User: The target is an unannotated protein from Actinomycetota, or possibly one domain of it: MFGKRKKAVNGASRLRGLAFFEGFSDAELDRVAELADDVEIEAGVLLIDQGRVGQECYVIESGEAEVFVGEEHLVTLGPGSMVGEMSLIDRRPRTATVVATTPMALLAFDTKAFQKLLTEMPKAEERVHTLLAARLKANLSDG

The starting design is a 65-residue helical minibinder: MSYISQFVKLASKAESVEDLLQIYEEFKKMLNIDYSGESDREKKITEKIMKTIFKRFLERKKAKQ

Co-folded model of the target and the binder:
Amino acid sequence: MFGKRKKAVNGASRLRGLAFFEGFSDAELDRVAELADDVEIEAGVLLIDQGRVGQECYVIESGEAEVFVGEEHLVTLGPGSMVGEMSLIDRRPRTATVVATTPMALLAFDTKAFQKLLTEMPKAEERVHTLLAARLKANLSDG
Amino acid sequence: MSYISQFVKLASKAESVEDLLQIYEEFKKMLNIDYSGESDREKKITEKIMKTIFKRFLERKKAKQ
Repeated sequence: MFGKRKKAVNGASRLRGLAFFEGFSDAELDRVAELADDVEIEAGVLLIDQGRVGQECYVIESGEAEVFVGEEHLVTLGPGSMVGEMSLIDRRPRTATVVATTPMALLAFDTKAFQKLLTEMPKAEERVHTLLAARLKANLSDG
Repeated sequence: MSYISQFVKLASKAESVEDLLQIYEEFKKMLNIDYSGESDREKKITEKIMKTIFKRFLERKKAKQ
């Protein structure tokens, strides 16, 4: 376990500006905060380590991370992006490495919290589906 | 992997472009010296990742100078 963890507080005002949560109601954002932990990490931390099995995914609140598959840089992720969701959906080893290049604040969802998020919030499920489609498209174009 | 994490931690704290360049060159040298049983492929992957991250830090430093 990395970073300092706290139960997220007052989600509505804090989370509303993040692209992943666009269109969520205040009640939905408060529920998101109940499901997740706040995590703070330093630059250099590997959020996702390719080849390792992960049990969490994250929404970035602040900071930047770089995504690699093998030697290939795919994308820079910033606030409002979700990372690590594929391993929780299909339960296979991480297919990418994600490294923090600044200090970061994250919302962390373990498997149970992630499943509740998708079940209770259709907009969250829609956003995750959109991310999966975009990420599969990027992998196909790479290879 | 520990190379990438260590590099990022030091590079993120570099105060100048010159410091950043020195850190990057030092890590490249250490990667070449610490070649014991690792494949050339694994070494090349690590070098490429460090180079990409170095360029990101360089862009950030130039934007602030």

Which site are we considering?

Reply: A patch of target strands carrying Glu66, Phe68, His73, Thr97 and Val99, bordered by loops that include Glu42 to Gly44, Glu64, Gly70, Glu71 and Thr101. The starting design has no reliable placement on the target. All structures and binding outcomes here are computed, and none is measured.

User: Evaluate the effect of I53Y on affinity. Ile53 is in the binder's third helix and has no dependable contacts.

Reply: Predicted affinity decreases. The mutant also lacks a settled pose, so no contact explains the drop. The starting sequence remains the working design.

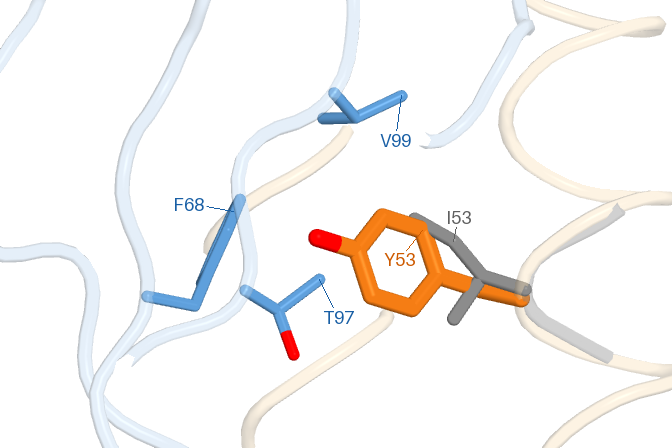
I53Y near target Phe68, Thr97 and Val99, with the old binder laid onto the new pose, the old side chain gray, the new one orange and target residues blue. Here and below, any dashes link polar atoms that lie close in one sampled model; the description keeps to bonds found in a majority of the models.

User: Summarise the consequence of R60Y, further along that helix, where the arginine has no established partner.

Reply: Reduced binding is predicted. The replacement trades a positive charge for an aromatic ring, but with neither version reliably docked, the cause is unclear. Arg60 stays.

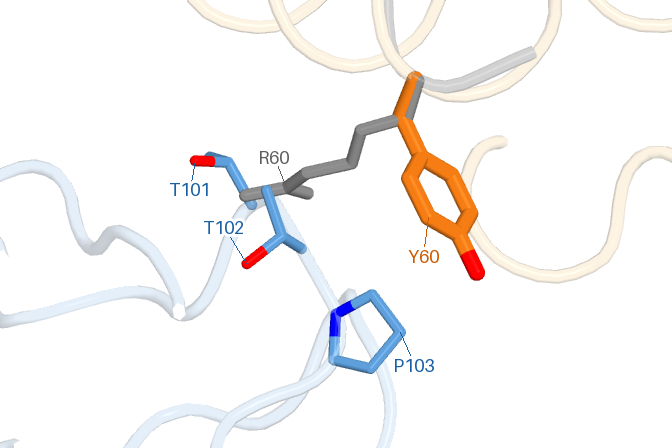
R60Y near target Thr101, Thr102 and Pro103, with the old binder laid onto the new pose.

User: Thr52, also in the third helix, has no defined contacts. Is binding worse or better with T52I?

Reply: Neither; it is essentially unchanged in the prediction. Making this small side chain more hydrophobic leaves the placement uncertain, and the threonine is kept.

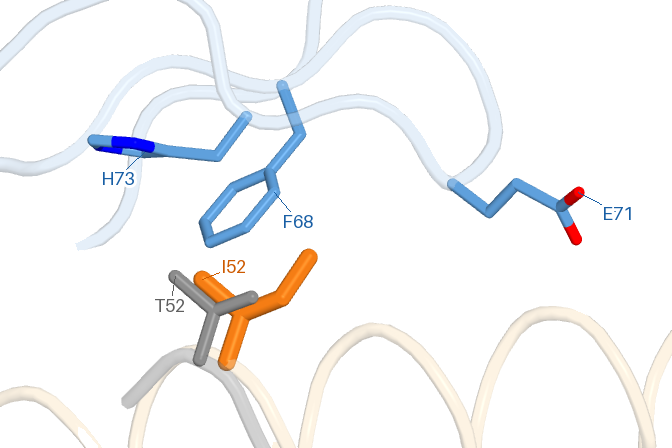
T52I with target Phe68, Glu71 and His73.

User: Choose a label for I45V: beneficial, detrimental or neutral. Ile45 lies earlier in that helix, without a known partner.

Reply: Neutral, as modelled. The shorter valine just grazes target Gly70 and Glu71, apparently too little to matter. It is not carried forward.

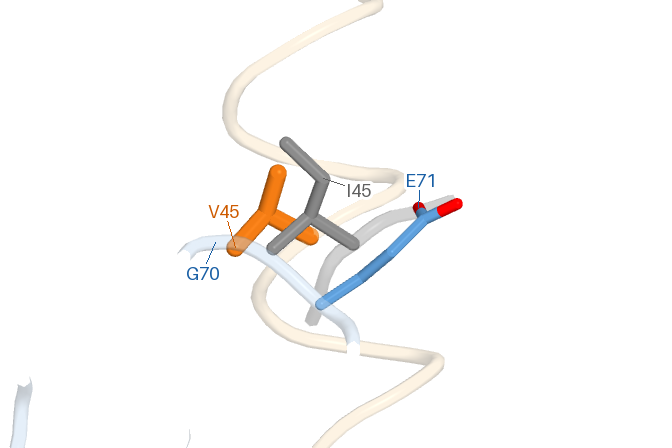
I45V beside target Gly70 and Glu71.

User: Does I49L improve binding, or is it a liability? Ile49, one turn along, has no trustworthy contacts either.

Reply: It is a predicted liability. Leucine only moves the branch point of a nonpolar side chain, and the pose stays unresolved, offering no explanation. It is discarded.

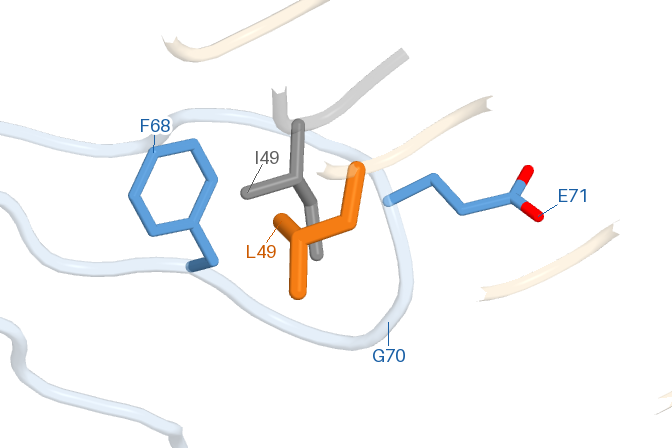
I49L near target Phe68, Gly70 and Glu71.

User: Tell me whether I49Y, replacing that same isoleucine, tends to improve or spoil binding.

Reply: It tends to improve predicted binding. The binder now docks, with Tyr49 resting against target Phe68 and Thr97 and hydrogen bonding to the backbone of Gly70. Length combined with a polar tip probably helps, since neither isoleucine nor leucine can make that bond. This mutant becomes the working design.

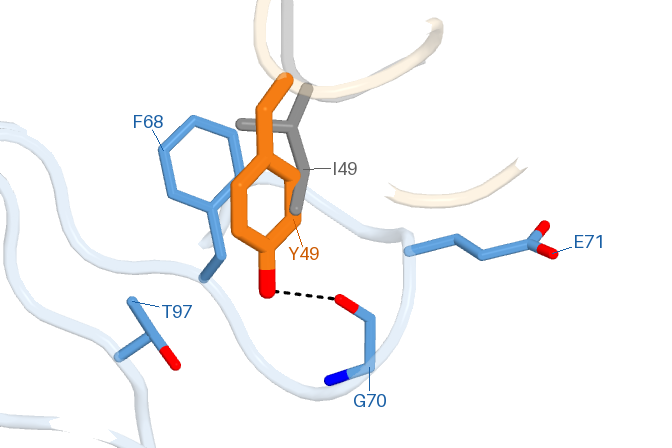
I49Y among target Phe68, Gly70, Glu71 and Thr97.

User: With Tyr49 in place, binder Ile45 brushes target Gly70 and Glu71. Evaluate I45V in this setting.

Reply: There is no discernible effect on computed affinity. Valine sits more snugly against that loop. Elsewhere, binder Arg56 gains a salt bridge to target Glu64 and packing on Thr76, while binder Ser5 loses its packing on target Gly44. These shifts may offset one another, and Ile45 is retained.

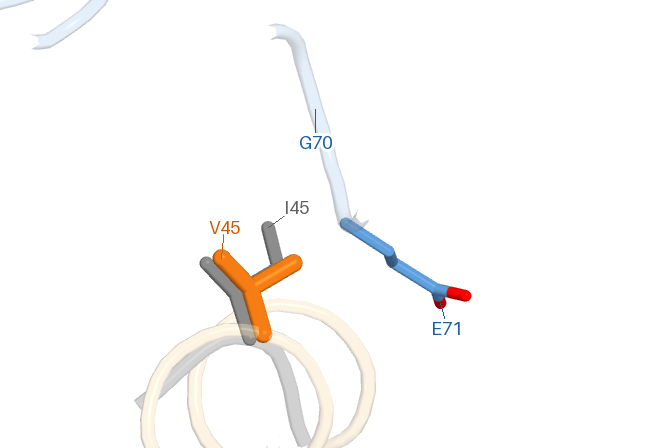
I45V in the Tyr49 design, beside target Gly70 and Glu71.

User: Phe57, in the binder's third helix, lies against target Thr101. Summarise the consequence of F57H.

Reply: Reduced binding is expected, and the pose becomes unreliable. Histidine is smaller and more polar, so it may cover the threonine's methyl group less well. Phe57 stays.

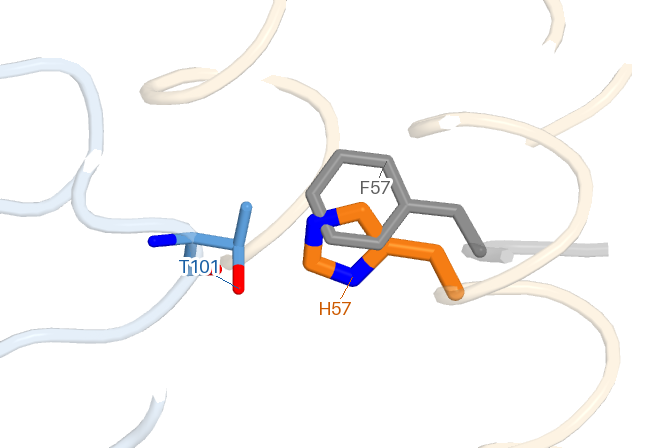
F57H next to target Thr101.

User: Is binding worse or better with Y49P? The tyrosine packs against target Phe68 and Thr97 and bonds to the Gly70 backbone.

Reply: Worse, by prediction, with no dependable docking left. Proline lacks both the reach and the hydrogen-bond donor, and it probably distorts the helix too. The working design keeps its tyrosine.

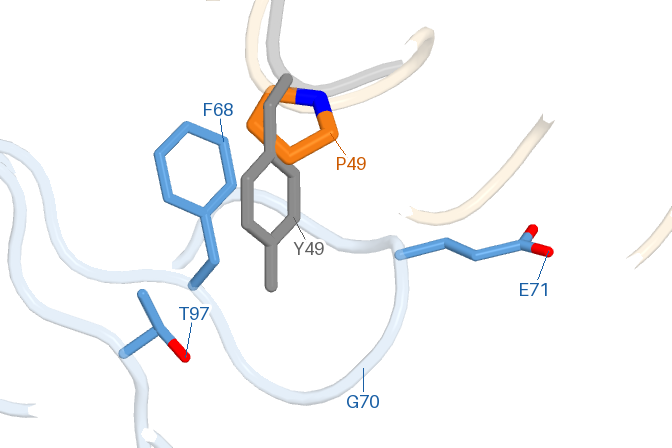
Y49P laid onto the earlier design's pose, with target Phe68, Gly70, Glu71 and Thr97.

User: Ser5, in the binder's first helix, touches target Gly44 and hydrogen bonds to its backbone. Which label fits S5D: beneficial, detrimental or neutral?

Reply: Detrimental in the model, which no longer places the binder with confidence. Serine's hydroxyl can donate a hydrogen bond to a backbone carbonyl, whereas a charged aspartate cannot and may be repelled. Ser5 is kept.

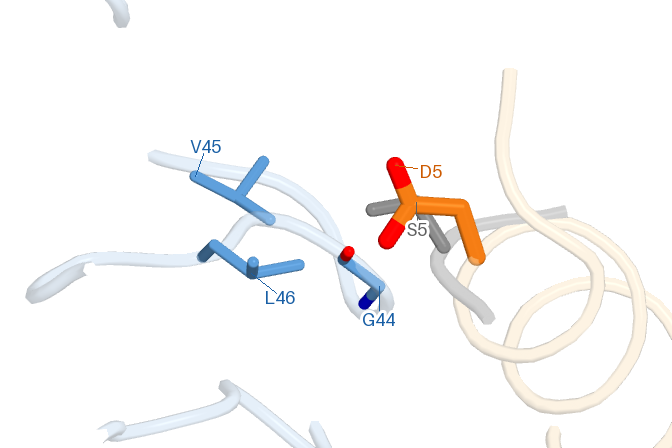
S5D beside target Gly44, Val45 and Leu46.

User: Ser12, on the same helix, only skims target Ala43 and Thr101. Does S12H improve binding, or is it a liability?

Reply: Neither; it is predicted to be neutral. Histidine reaches far enough to pack against target Ala43, Thr102 and Pro103, but added contact at this edge seems to be worth little. The replacement is not adopted.

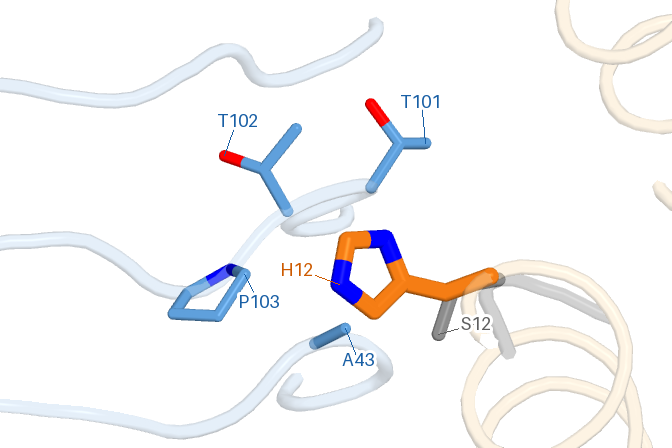
S12H with target Ala43, Thr101, Thr102 and Pro103.

User: Lys9, also in the first helix, forms a salt bridge with target Glu42. Does K9L tend to improve or spoil binding?

Reply: It seems to do neither in the prediction. Leucine gives up the bridge and makes only glancing contact with target Glu42, Ala43 and Gly44, while binder Ile45 settles onto target Gly70. The ion pair may contribute little, as is common where water competes for the charges. Lys9 remains.

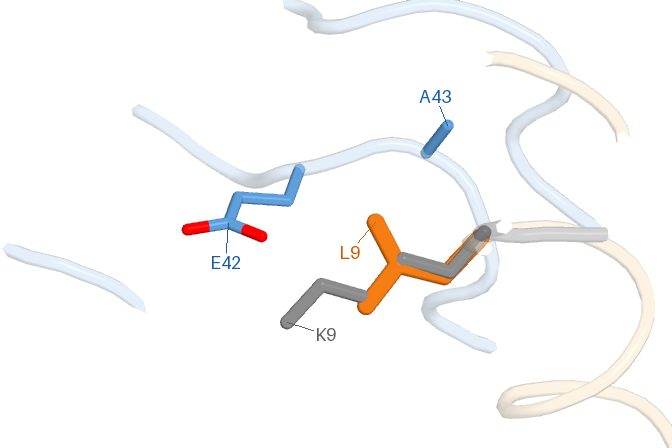
K9L near target Glu42 and Ala43.

User: Return to binder Phe57, which rests on target Thr101, and evaluate F57W.

Reply: Predicted affinity decreases, and the binder loses its defined placement. Tryptophan may be too bulky here. Since histidine also does worse, the position seems to suit phenylalanine's size and wholly nonpolar ring, so it is left alone.

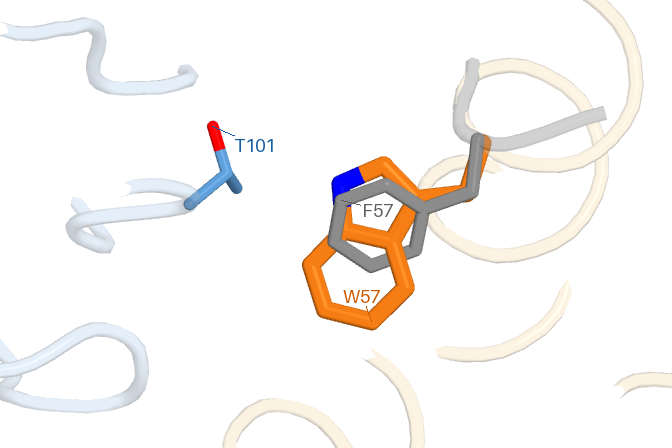
F57W next to target Thr101.

User: Val8, in the binder's first helix, nestles against target Gly44 and Thr101. Summarise the consequence of V8A.

Reply: Reduced binding is predicted, with an uncertain pose. Removing valine's methyl branches probably leaves a gap between these target loops and weakens the first helix's hold. Val8 stays.

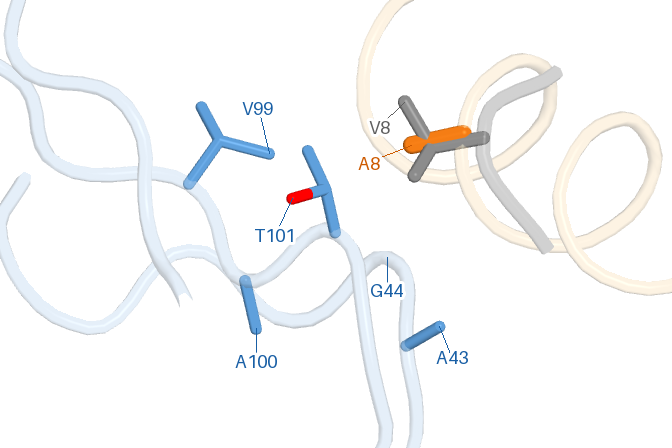
V8A among target Ala43, Gly44, Val99, Ala100 and Thr101.

User: Arg56, in the binder's third helix, lies along target Glu66 and forms a salt bridge with it. Is binding worse or better with R56Y?

Reply: Worse, as computed, and no firm pose survives. Tyrosine cannot balance the negative charge of target Glu66 and nearby Glu64, which likely makes this pairing more valuable than the one at binder Lys9. Arg56 is kept.

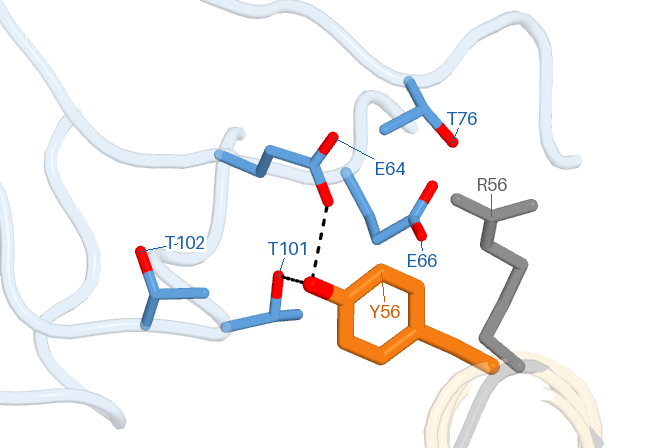
R56Y with target Glu64, Glu66, Thr76, Thr101 and Thr102.

User: Binder Thr52 now contacts target Phe68 and His73. Label T52S as beneficial, detrimental or neutral.

Reply: Detrimental, according to the prediction, and the docking becomes doubtful. Serine keeps the hydroxyl but drops the methyl, suggesting that nonpolar contact with those rings is what counts. It is set aside.

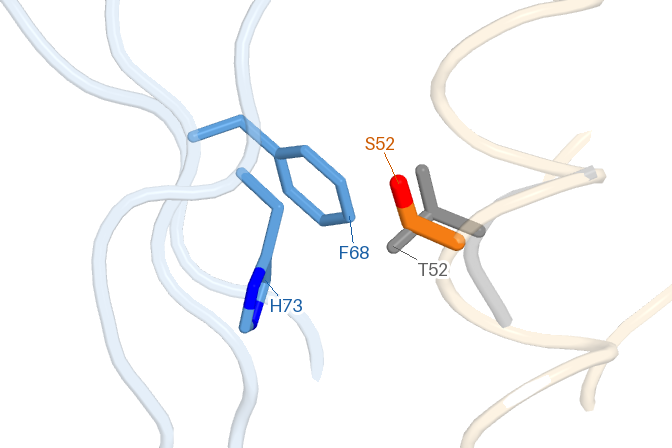
T52S beside target Phe68 and His73.

User: Does Y49R improve binding, or is it a liability? Tyr49 still lies on target Phe68 and Thr97 and bonds to the Gly70 backbone.

Reply: It improves predicted binding by a large margin. Arginine keeps the same packing and backbone bond. Binder Ile45 gains packing on target Gly70, while binder Ser5 loses its packing on target Gly44. Such similar contacts do not explain the size of the gain. Arginine shares tyrosine's reach and ability to donate hydrogen bonds, and its charge may also suit this glutamate-rich surface. This mutant is the new working design.

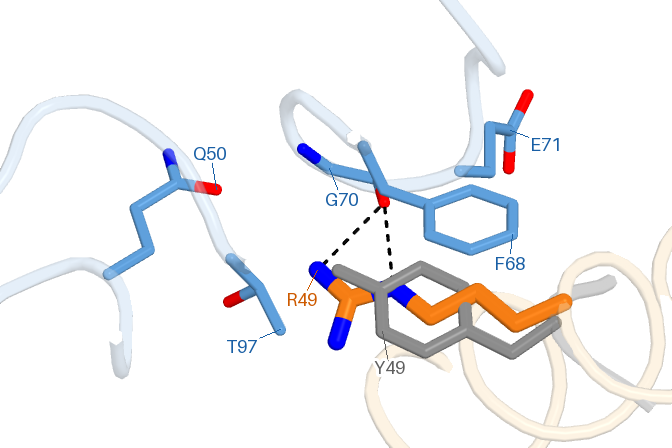
Y49R among target Gln50, Phe68, Gly70, Glu71 and Thr97.

User: Does K9R tend to improve or spoil binding? Binder Lys9 is still paired with target Glu42.

Reply: It seems to do neither, as modelled. Arginine keeps the charge but not the salt bridge, only brushing target Glu42, Ala43 and Gly44. Together with the leucine result, this points to a tolerant position. Lys9 stays.

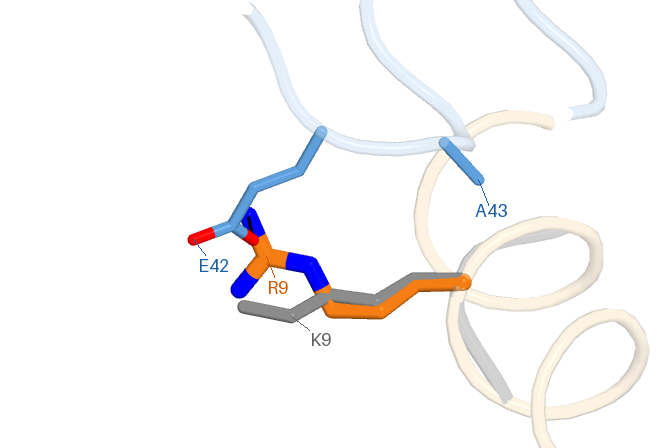
K9R near target Glu42 and Ala43.

User: Evaluate T52W, where the binder's threonine packs against target Phe68 and His73.

Reply: Predicted affinity increases. Tryptophan keeps those partners and extends to target Glu66, although binder Arg49 loses its packing on target Thr97. The broad ring probably covers this strand surface more fully. That fits the loss with serine, while the neutral isoleucine result comes from a design without a settled pose. The replacement joins the working design.

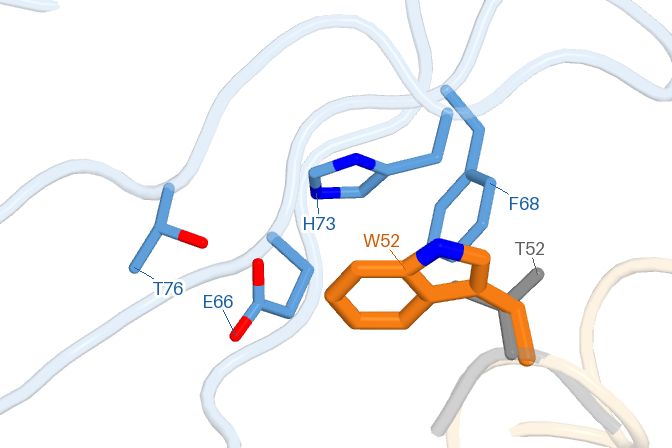
T52W with target Glu66, Phe68, His73 and Thr76.

User: Which design is best overall?

Reply: The one carrying I49R and T52W, which has a confidently modelled interface and is predicted to bind far better than the start: MSYISQFVKLASKAESVEDLLQIYEEFKKMLNIDYSGESDREKKITEKRMKWIFKRFLERKKAKQ

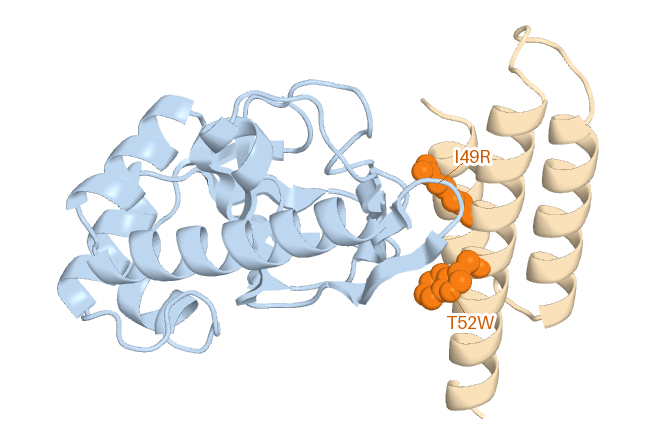
The whole final complex, with the target pale blue, the binder pale orange and side chains that differ from the start as orange spheres.

User: What does this target want from a binder?

Reply: The predictions favor a helix that covers target Phe68. Binder position 49 suits a long hydrogen-bond donor, best of all arginine among those tried, which in the final model bonds to target Thr97 and the Gly70 backbone. Position 52 suits a large aromatic spanning target Glu66, Phe68 and His73, with binder Ile53 also lying on Phe68.

Further along, the models favor positive charge: binder Arg56 pairs with target Glu64 and Glu66, and binder Arg60 pairs with Glu64 and hydrogen bonds to Thr101. Binder Phe57 supplies a nonpolar ring against that threonine. On the first helix, binder Ser5 offers a small hydroxyl to the target's Gly44 backbone, and binder Val8 fills the space by target Ala43, Gly44, Val99 and Thr101. Binder positions 9, 12 and 45 tolerate the replacements tried, without gain.

The predictions argue against proline or a purely aliphatic side chain at 49, shrinking 8 or 52, aspartate at 5, tyrosine at 56, and histidine or tryptophan at 57. Tyrosine at 53 or 60 is also disfavored, though that evidence comes only from designs with no reliable pose.